# An antibody Fv against a Vibrio helix-turn-helix regulator

The surface we are covering is mostly helical, with hydrophobic side chains lying among charged and polar ones. It belongs to a helix-turn-helix transcriptional regulator from Vibrio, possibly just one domain of it. Every structure and binding outcome here is computed rather than measured.

The target: MAVKGNSEIKQEFFRMDDIAKMLGVSVATVKHWRANRNFPKPLKISTRVALFRITDVNDWLEAQHDNFEKA

The starting Fv: VH: QVQLVQSGPEVKKPGASVKVSCKASGYTSTNLFLSWVRQAPGQGLEWLGWISFNSGKTNYAQKFQGRVTMTTDTSTSTASMELRSLRSDDTAVYYCARGVVLPLDDPNSTSLIAFDPWGQGTLVTVSS VL: DIQMTQSPVSLSASVGDRVTITCRASQSVGYQFNWYQQKPGRAPKLLIYYAILVRTGGPSRFSGRGSETEFSLTISSLQPEDFATYYCQQGQNQHPTFGQGTKLEIK

The predicted pose of the binder on its target:
Amino acid sequence: MAVKGNSEIKQEFFRMDDIAKMLGVSVATVKHWRANRNFPKPLKISTRVALFRITDVNDWLEAQHDNFEKA
Amino acid sequence: QVQLVQSGPEVKKPGASVKVSCKASGYTSTNLFLSWVRQAPGQGLEWLGWISFNSGKTNYAQKFQGRVTMTTDTSTSTASMELRSLRSDDTAVYYCARGVVLPLDDPNSTSLIAFDPWGQGTLVTVSS
Amino acid sequence: DIQMTQSPVSLSASVGDRVTITCRASQSVGYQFNWYQQKPGRAPKLLIYYAILVRTGGPSRFSGRGSETEFSLTISSLQPEDFATYYCQQGQNQHPTFGQGTKLEIK
């Protein structure tokens, strides 16, 4: 099977446990952020498959870093 | 936007101490983590430690344990790093930098330590 | 201490080139890994964090890859403003260490 183009492919979508592993936190922490800190909603591919777009996660991280230290 | 402004350059003799200050502005809470990182001329970056701005809790790199003291003054929004028993190889630009952390409820959880933004740097020259 | 070893130490390249620099950690750091850019006379600037995430507003030509012990930074089409020194840094266990730097020079 031939691949057209000659570009590096970046992974754009991650499962929740992959996000937790990347950020060095538990899945429970990510679920807490979804419930309480507006963590991005996943894209549901099916009833059992939900994926997070990495750019949405990055945008959320940037907002949290700016706001984390508020009283 | 958080901004970090550091004190001016220092010239010291071996055996003396130096205190570099870093004034923080543009943040909305007192819970700020500040790291100190130095860079000798033509060399790379070396982390000295960090301080929690609000609590004063510190974490020093082992190489500097016993020679460095970091403090904060919340009334002036200023952090300070004092390095004692100076040697000529302590000549460097000293930076303060904000630690980028995640909103974790567990104080023992690990989060990424990255540095953004950085102060402009303070040249400390140690010469006899 | 976790030793971070960058390669190459220096690199000459032309505007428009694709360049890749690498960093190896002496033990696994997961994704607790960052890249900084430093121009002469300036403070370092956070470019990539969590190994793969470009700072908001950062140029799309920069990408990071890797996890655990091996990481790379790629600039897909080098621009004049990209000539700088690049540092990797691990942040595991709140005890950061830096690589020795890679100086990217104009050819």
């Amino acid at each position: 099977m031939a691949v057209k183009g000659n570009s590096e492919i970046k992974q754009e979508f991650f499962r929740m446990d992959d996000i937790a592993k990347m950020l060095g936190v538990s899945v429970a922490t990510v679920k807490h952020w979804r419930a309480n800190r507006n963590f991005p909603k996943p894209l549901k591919i099916s009833t059992r498959v939900a994926l997070f777009r990495i750019t949405d996660v990055n945008d959320w991280l940037e907002a949290q870093h700016d706001n984390f230290e508020k009283a | 936007q958080v901004q970090l402004v550091q004190s001016g350059p220092e010239v010291k003799k071996p055996g003396a101490s130096v205190k570099v200050s870093c004034k923080a502005s543009g943040y909305t809470s007192t819970n700020l983590f500040l790291s100190w990182v130095r860079q000798a001329p033509g060399q790379g970056l070396e982390w000295l430690g960090w301080i929690s701005f609000n609590s004063g809790k510190t974490n020093y790199a082992q190489k500097f344990q016993g020679r460095v003291t970091m403090t904060t003054d919340t009334s002036t929004s200023t952090a300070s790093m004092e390095l004692r028993s100076l040697r000529s190889d302590d000549t460097a630009v000293y930076y303060c930098a904000r630690g980028v952390v995640l909103p974790l409820d567990d104080p023992n959880s690990t989060s990424l330590i990255a540095f953004d933004p950085w102060g402009q740097g303070t040249l400390v020259t140690v010469s006899s | 201490d976790i030793q971070m070893t960058q390669s190459p130490v220096s690199l000459s390249a032309s505007v428009g080139d694709r360049v890749t620099i690498t960093c190896r950690a002496s033990q696994s750091v997961g994704y607790q890994f960052n890249w900084y850019q430093q121009k002469p006379g300036r403070a370092p600037k956070l470019l990539i964090y969590y190994a793969i995430l470009v700072r908001t507003g950062g140029p799309s030509r920069f990408s990071g890859r890797g996890s655990e012990t091996e990481f790379s930074l790629t600039i897909s089409s080098l621009q004049p403003e990209d000539f700088a020194t690049y540092y990797c840094q691990q942040g595991q266990n709140q005890h950061p260490t830096f690589g020795q730097g890679t100086k990217l020079e104009i050819k």

Numbering runs sequentially along each chain, with no antibody scheme. Binder residues carry VH or VL; all others are the target's. At the outset, CDR-H3 lies across Trp33, Arg37 and His65, while CDR-L2 and its neighbours cover Met22, Leu23 and the helix from Ile54 to Glu62. This design is our first lead.

## The heavy-chain loops and their surroundings

We begin with VH p.Leu102Ile and VL p.Leu53Tyr. The first leucine rests on Trp33, the second on Ile54 and Asn58. With both changes, the binder likely ranks below the current lead. No reliable pose emerges, so I cannot say which is responsible.

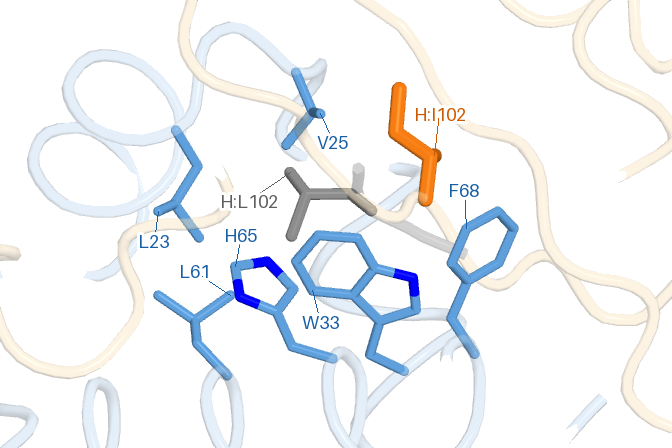
VH p.Leu102Ile near Trp33 and Leu61, with the old side chain gray, the new one orange and target residues blue. Throughout, dashed lines are the polar contacts of just the one model drawn; the discussion ignores those that don't recur across predictions.

Next come VH p.Gly99Ala and VH p.Pro103Ile. The glycine has no steady contact; the proline nestles against Trp33, Arg37, Trp60 and Phe68, with a backbone hydrogen bond to Trp33. This mutant is predicted to bind worse, and its placement is uncertain. Both old residues have unusual backbone preferences, so the loop may change shape.

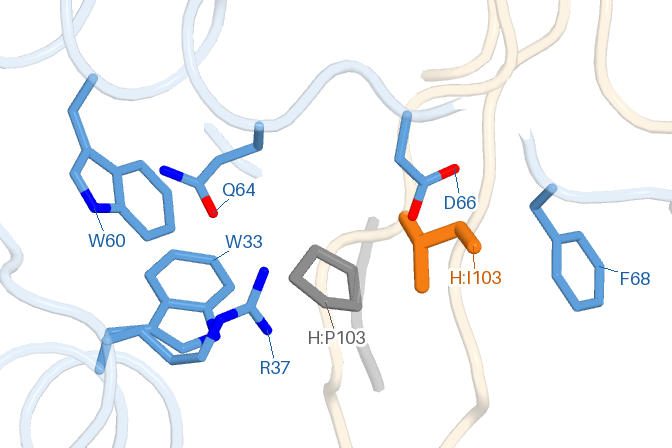
VH p.Pro103Ile beside Trp33, Arg37, Trp60 and Phe68.

Now take VH p.Leu32Asn, at a residue with no regular contact, and VH p.Asp105Thr, where aspartate hydrogen-bonds to His32. The pair is likely on par with the current lead. The asparagine grazes Phe68 and Glu69, the threonine finds no steady partner, and VH Pro103 stops leaning on Trp33. The bond to His32 seems dispensable.

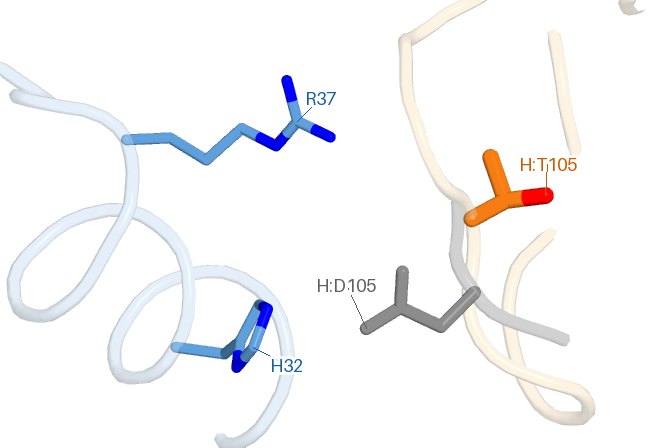
VH p.Asp105Thr with His32 and Arg37.

VH p.Ser29Asn changes a CDR-H1 serine that has no consistent hold on the target. Here's my read: probably no real difference in affinity. Asparagine has no hold either, and we keep the starting design.

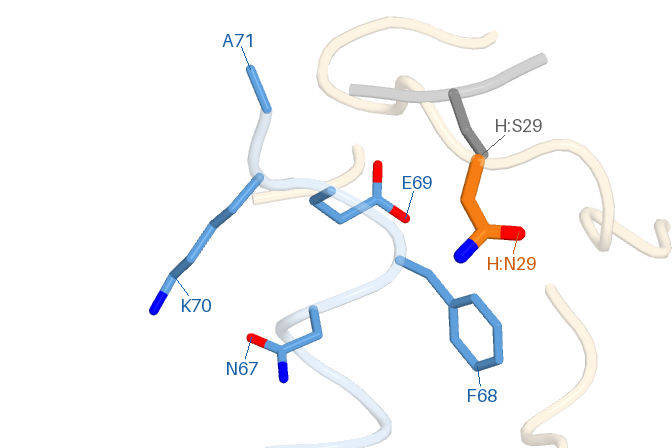
VH p.Ser29Asn near the target's tail, Asn67 to Ala71.

## CDR-L2 and the CDR-H3 loop

VL p.Thr56Phe replaces a threonine that sits against Glu62 and hydrogen-bonds to it through the backbone. Predicted affinity after this change is reduced. The mutant has no dependable pose, but a large nonpolar ring plausibly makes a poor neighbour for that carboxylate.

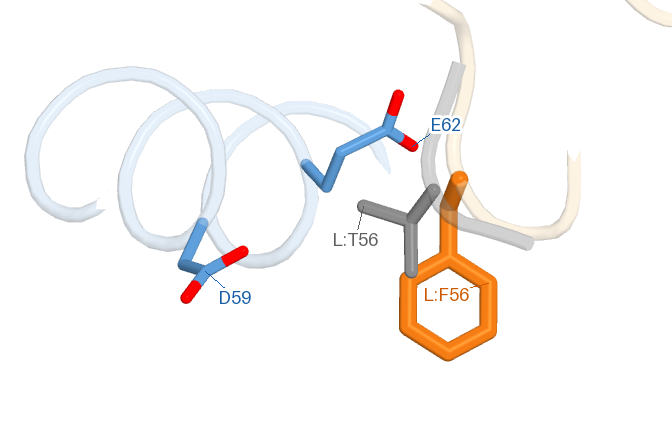
VL p.Thr56Phe laid onto the earlier design's pose, with Asp59 and Glu62.

VH p.Asp105Leu takes us back to the aspartate bonded to His32. When it is applied, contact with the target should strengthen, and this mutant becomes the current lead. The pose shifts: leucine lies against Ala28, Thr29 and His32, VH Leu102 reaches Leu61, and VL Glu68 loses its salt bridge to Lys21. I infer that this patch favors a sizeable nonpolar surface, which neither aspartate nor threonine supplies.

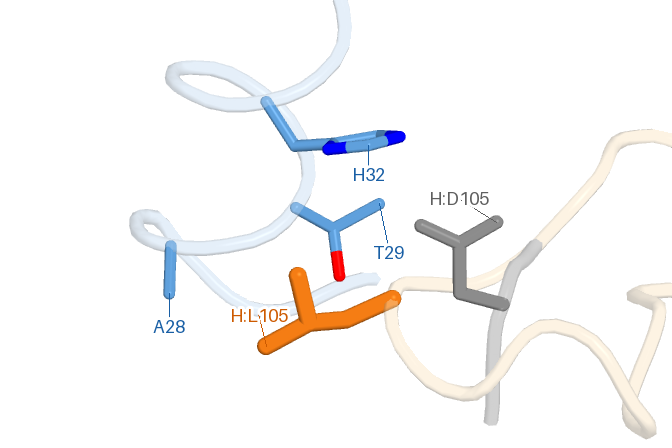
VH p.Asp105Leu with Ala28, Thr29 and His32, the old binder laid onto the new pose.

Consider VH p.Pro103Val. The proline now touches Arg37 and keeps its backbone bond to Trp33. With valine, the binder likely ranks below the current lead. The pose moves, valine has no lasting contact, VH Leu102 leaves Trp33 and VH Leu105 leaves Thr29. In this version of the loop, proline may help position its neighbours.

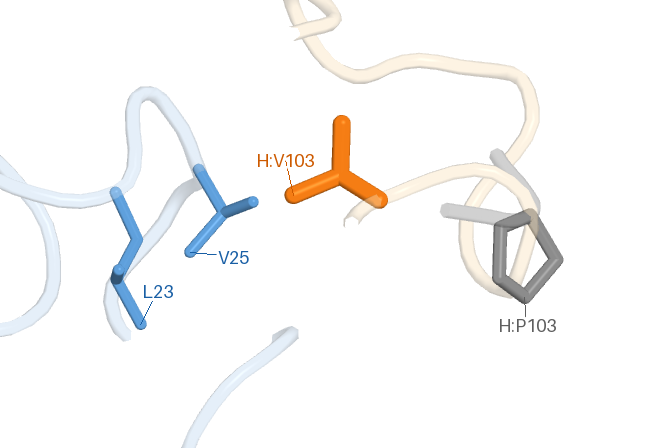
VH p.Pro103Val with Leu23 and Val25, the old binder laid onto the new pose.

VH p.Ile113Leu comes with VL p.Leu53Tyr. The isoleucine only brushes His65, while the leucine covers Ile54 and Asn58. For this mutant, modelled binding is far worse, with no trustworthy pose. Both mutants carrying VL Tyr53 fare poorly, hinting that the ring is too bulky, though neither isolates it.

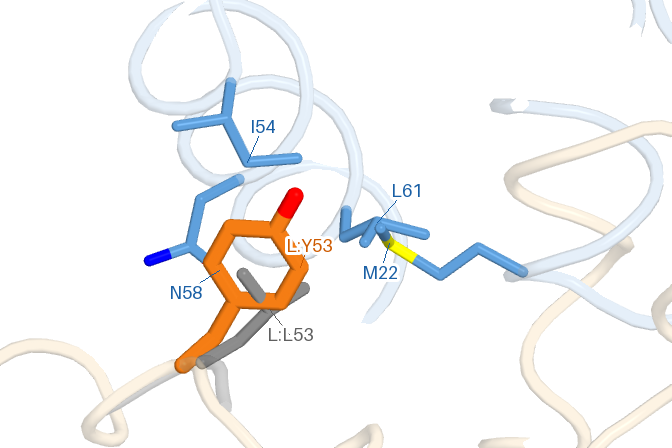
VL p.Leu53Tyr laid onto the earlier design's pose, near Ile54, Asn58 and Leu61.

Then we have VH p.Arg98Lys and VL p.Leu53Ile. The arginine lies along Phe68, and the leucine still meets Ile54 and Asn58. Together they likely make a far poorer binder than the current lead. Without a credible pose, contacts cannot explain this. Even these mild swaps alter shape: lysine lacks the flat guanidinium, and isoleucine branches nearer the backbone.

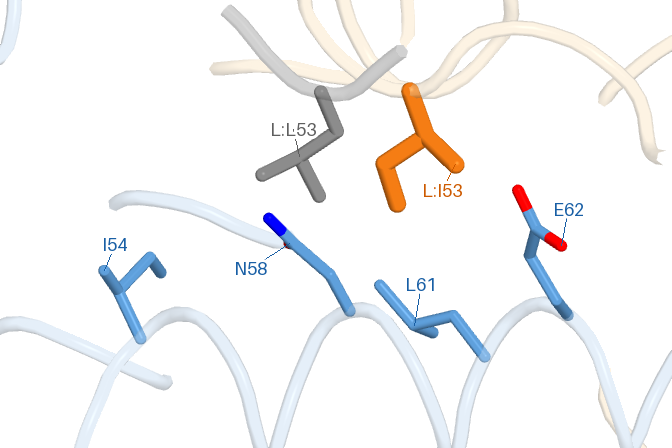
VL p.Leu53Ile with Ile54, Asn58, Leu61 and Glu62.

VH p.Ser111Gln is paired with VL p.Val54Leu. The serine has no steady partner, and the valine's backbone hydrogen-bonds to Asn58. My read is a probable gain in affinity, and we carry both changes forward. Glutamine bonds to the backbone of Leu23, leucine preserves the Asn58 bond, and VL Thr56 adds a hydrogen bond to Glu62. Glutamine's longer reach may help, but the credit cannot be divided.

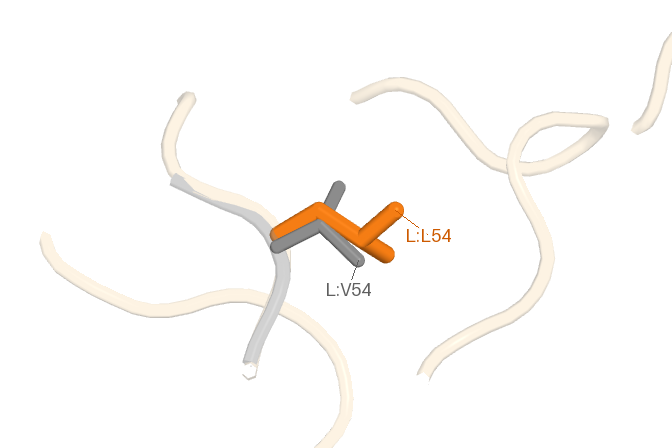
VL p.Val54Leu, with no target residue close enough to be drawn.

## Around the target's His65 and Met22

VH p.Val100Ile and VL p.Tyr31Arg change residues resting on His65 and Met22, respectively. Computed affinity afterwards is greatly reduced. Both replacements keep those partners, and new contacts form with Phe68 and Gly24. However, VH Arg98 and VL Arg55 lose contacts with His65, and VL Tyr50 leaves Met22. The damage may lie in how the neighbours are disturbed.

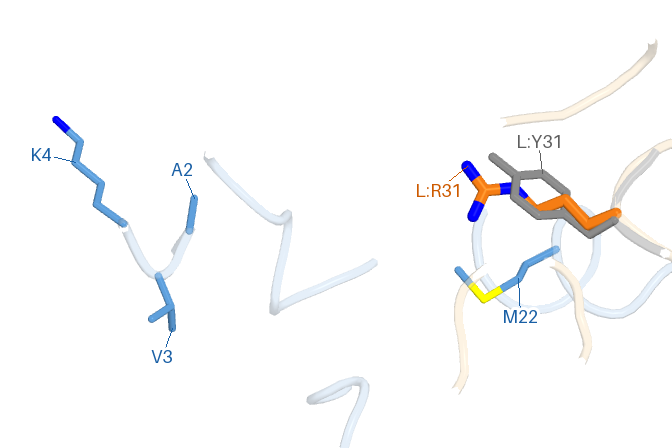
VL p.Tyr31Arg with Met22 and Ala2 to Lys4.

Now we combine VH p.Val100Leu with VH p.Pro103Val. The old valine touches His65; the proline meets Arg37 and bonds through its backbone to Trp33. With these applied, binding should strengthen, and the mutant becomes the current lead. VH Leu100 stays on His65, and VH Leu102 reaches Trp60. The backbone of VH Val103 bonds to Arg37, and that of VH Leu104 to both Trp33 and Arg37. These gains seem to outweigh contacts lost by VL Tyr50 and VL Arg55. Recall that the same proline change alone looked unfavorable in an earlier lead, so its effect apparently depends on the surrounding sequence.

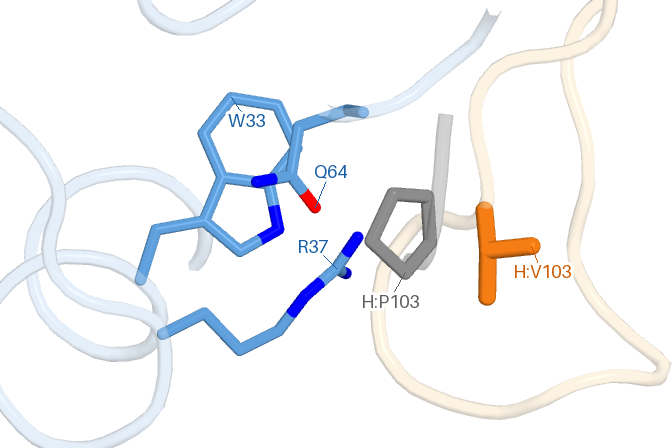
VH p.Pro103Val with Trp33, Arg37 and Gln64.

VL p.Tyr49His and VL p.Tyr50Arg replace adjacent rings. The first hydrogen-bonds to Asn58 and Glu62 and lies over Leu61, Glu62 and His65; the second covers Leu23 and Leu61. With both changes, the binder likely ranks far below the current lead. Histidine keeps the hydrogen bonds but covers only Leu61, while arginine touches Leu23, bonds to its backbone and misses Leu61. VH Leu102 also loses Trp60 and Gln64, and VH Leu104 its bond to Trp33. Polar bonds probably cannot make up for so much lost packing.

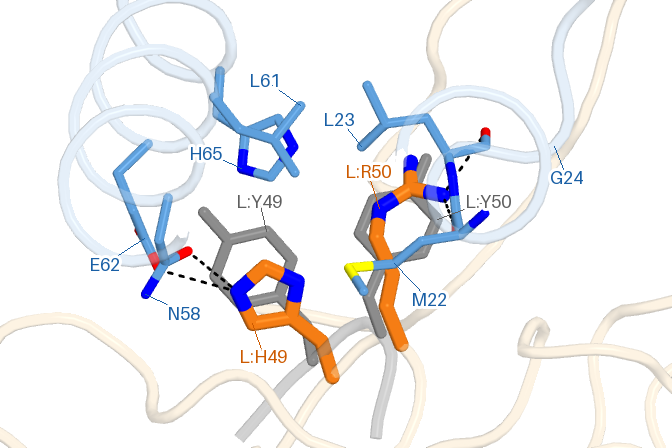
VL p.Tyr49His and VL p.Tyr50Arg with Leu23, Asn58, Leu61, Glu62 and His65.

VH p.Ile113Val shortens a side chain that now leans on His65. This mutant is expected to bind about the same, and we keep isoleucine. Valine still reaches His65, although VL Arg55 loses its hydrogen bond there. The extra carbon appears to matter little.

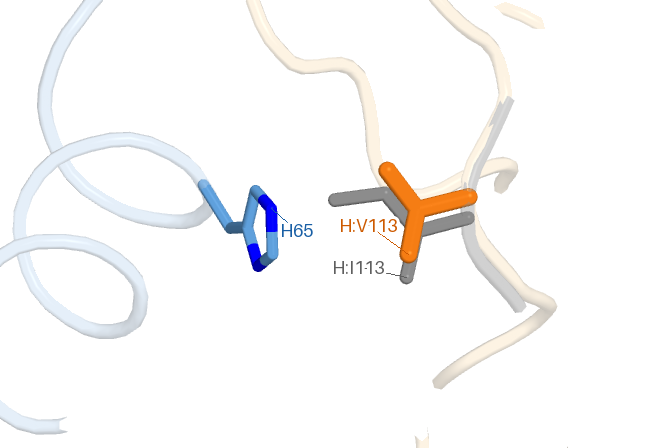
VH p.Ile113Val beside His65.

Take VL p.Tyr31Ser with VL p.Arg55Lys. The tyrosine rests on Met22; the arginine forms salt bridges with Glu62 and Asp66 and hydrogen-bonds to His65. The result is likely a far poorer binder than the current lead. Serine still touches Met22, but lysine only skims Glu62, and VH Leu104 loses its bond to Arg37. I suspect the broad guanidinium bridges partners that lysine cannot, though losing the ring may also count.

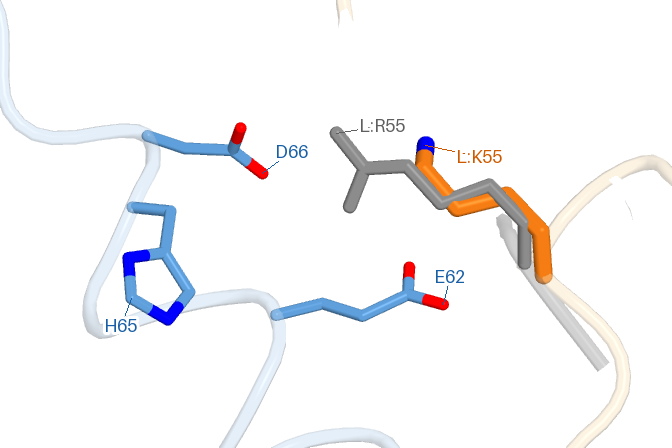
VL p.Arg55Lys with Glu62, His65 and Asp66.

VH p.Leu105Tyr accompanies VL p.Tyr49Arg. The leucine covers Thr29 and His32; the tyrosine bonds to Asn58 and Glu62 and lies over Leu61, Glu62 and His65. My read: probably no real difference in affinity, so neither change is kept. VH Tyr105 spans Ala28, Thr29 and His32, while VL Arg49 keeps the Asn58 bond and trades packing for a salt bridge to Glu62. Both may be tolerated, or their effects may cancel.

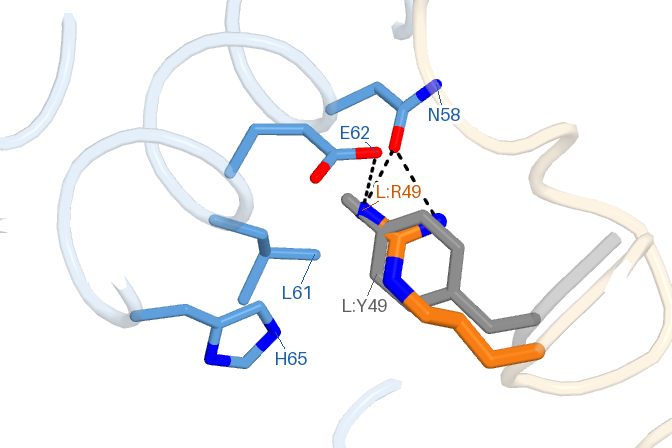
VL p.Tyr49Arg with Asn58, Leu61, Glu62 and His65.

## The whole interface

The best design carries VH p.Val100Leu, p.Pro103Val, p.Asp105Leu and p.Ser111Gln, plus VL p.Val54Leu. It is predicted to bind far better than the start, with moderate confidence in the modelled interface.

Its sequence: VH: QVQLVQSGPEVKKPGASVKVSCKASGYTSTNLFLSWVRQAPGQGLEWLGWISFNSGKTNYAQKFQGRVTMTTDTSTSTASMELRSLRSDDTAVYYCARGLVLVLLDPNSTQLIAFDPWGQGTLVTVSS VL: DIQMTQSPVSLSASVGDRVTITCRASQSVGYQFNWYQQKPGRAPKLLIYYAILLRTGGPSRFSGRGSETEFSLTISSLQPEDFATYYCQQGQNQHPTFGQGTKLEIK

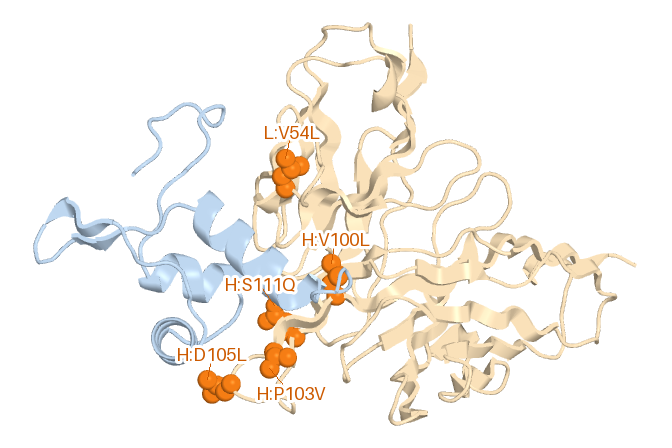
The final complex, target pale blue and binder pale orange, with side chains that differ from the start as orange spheres.

So what does this target want? The predictions favor a hydrophobic CDR-H3: VH Leu102 against Trp33, Trp60 and Leu61, VH Leu100 and VH Ile113 on His65, and a sizeable nonpolar side chain at VH 105 over Thr29 and His32. That last preference is the only gain traced to a single change. The backbone at VH 103 and 104 supplies hydrogen bonds around Trp33 and Arg37, and VH Gln111 reaches the backbone of Leu23.

Elsewhere they favor keeping VL Tyr31 on Met22, VL Tyr50 on Leu23 and Leu61, and VL Leu53 on Ile54, although these were only changed in pairs. Asn58 and Glu62 suit hydrogen-bonding partners such as VL Tyr49 and VL Thr56, and the acidic Glu62 and Asp66 are met by VL Arg55, with VH Arg98 also on Asp66.

The predictions argue against a bulky ring at VL 56, and against assuming that lysine can stand in for either arginine. They also caution against replacing VH Pro103 without regard to the rest of the loop.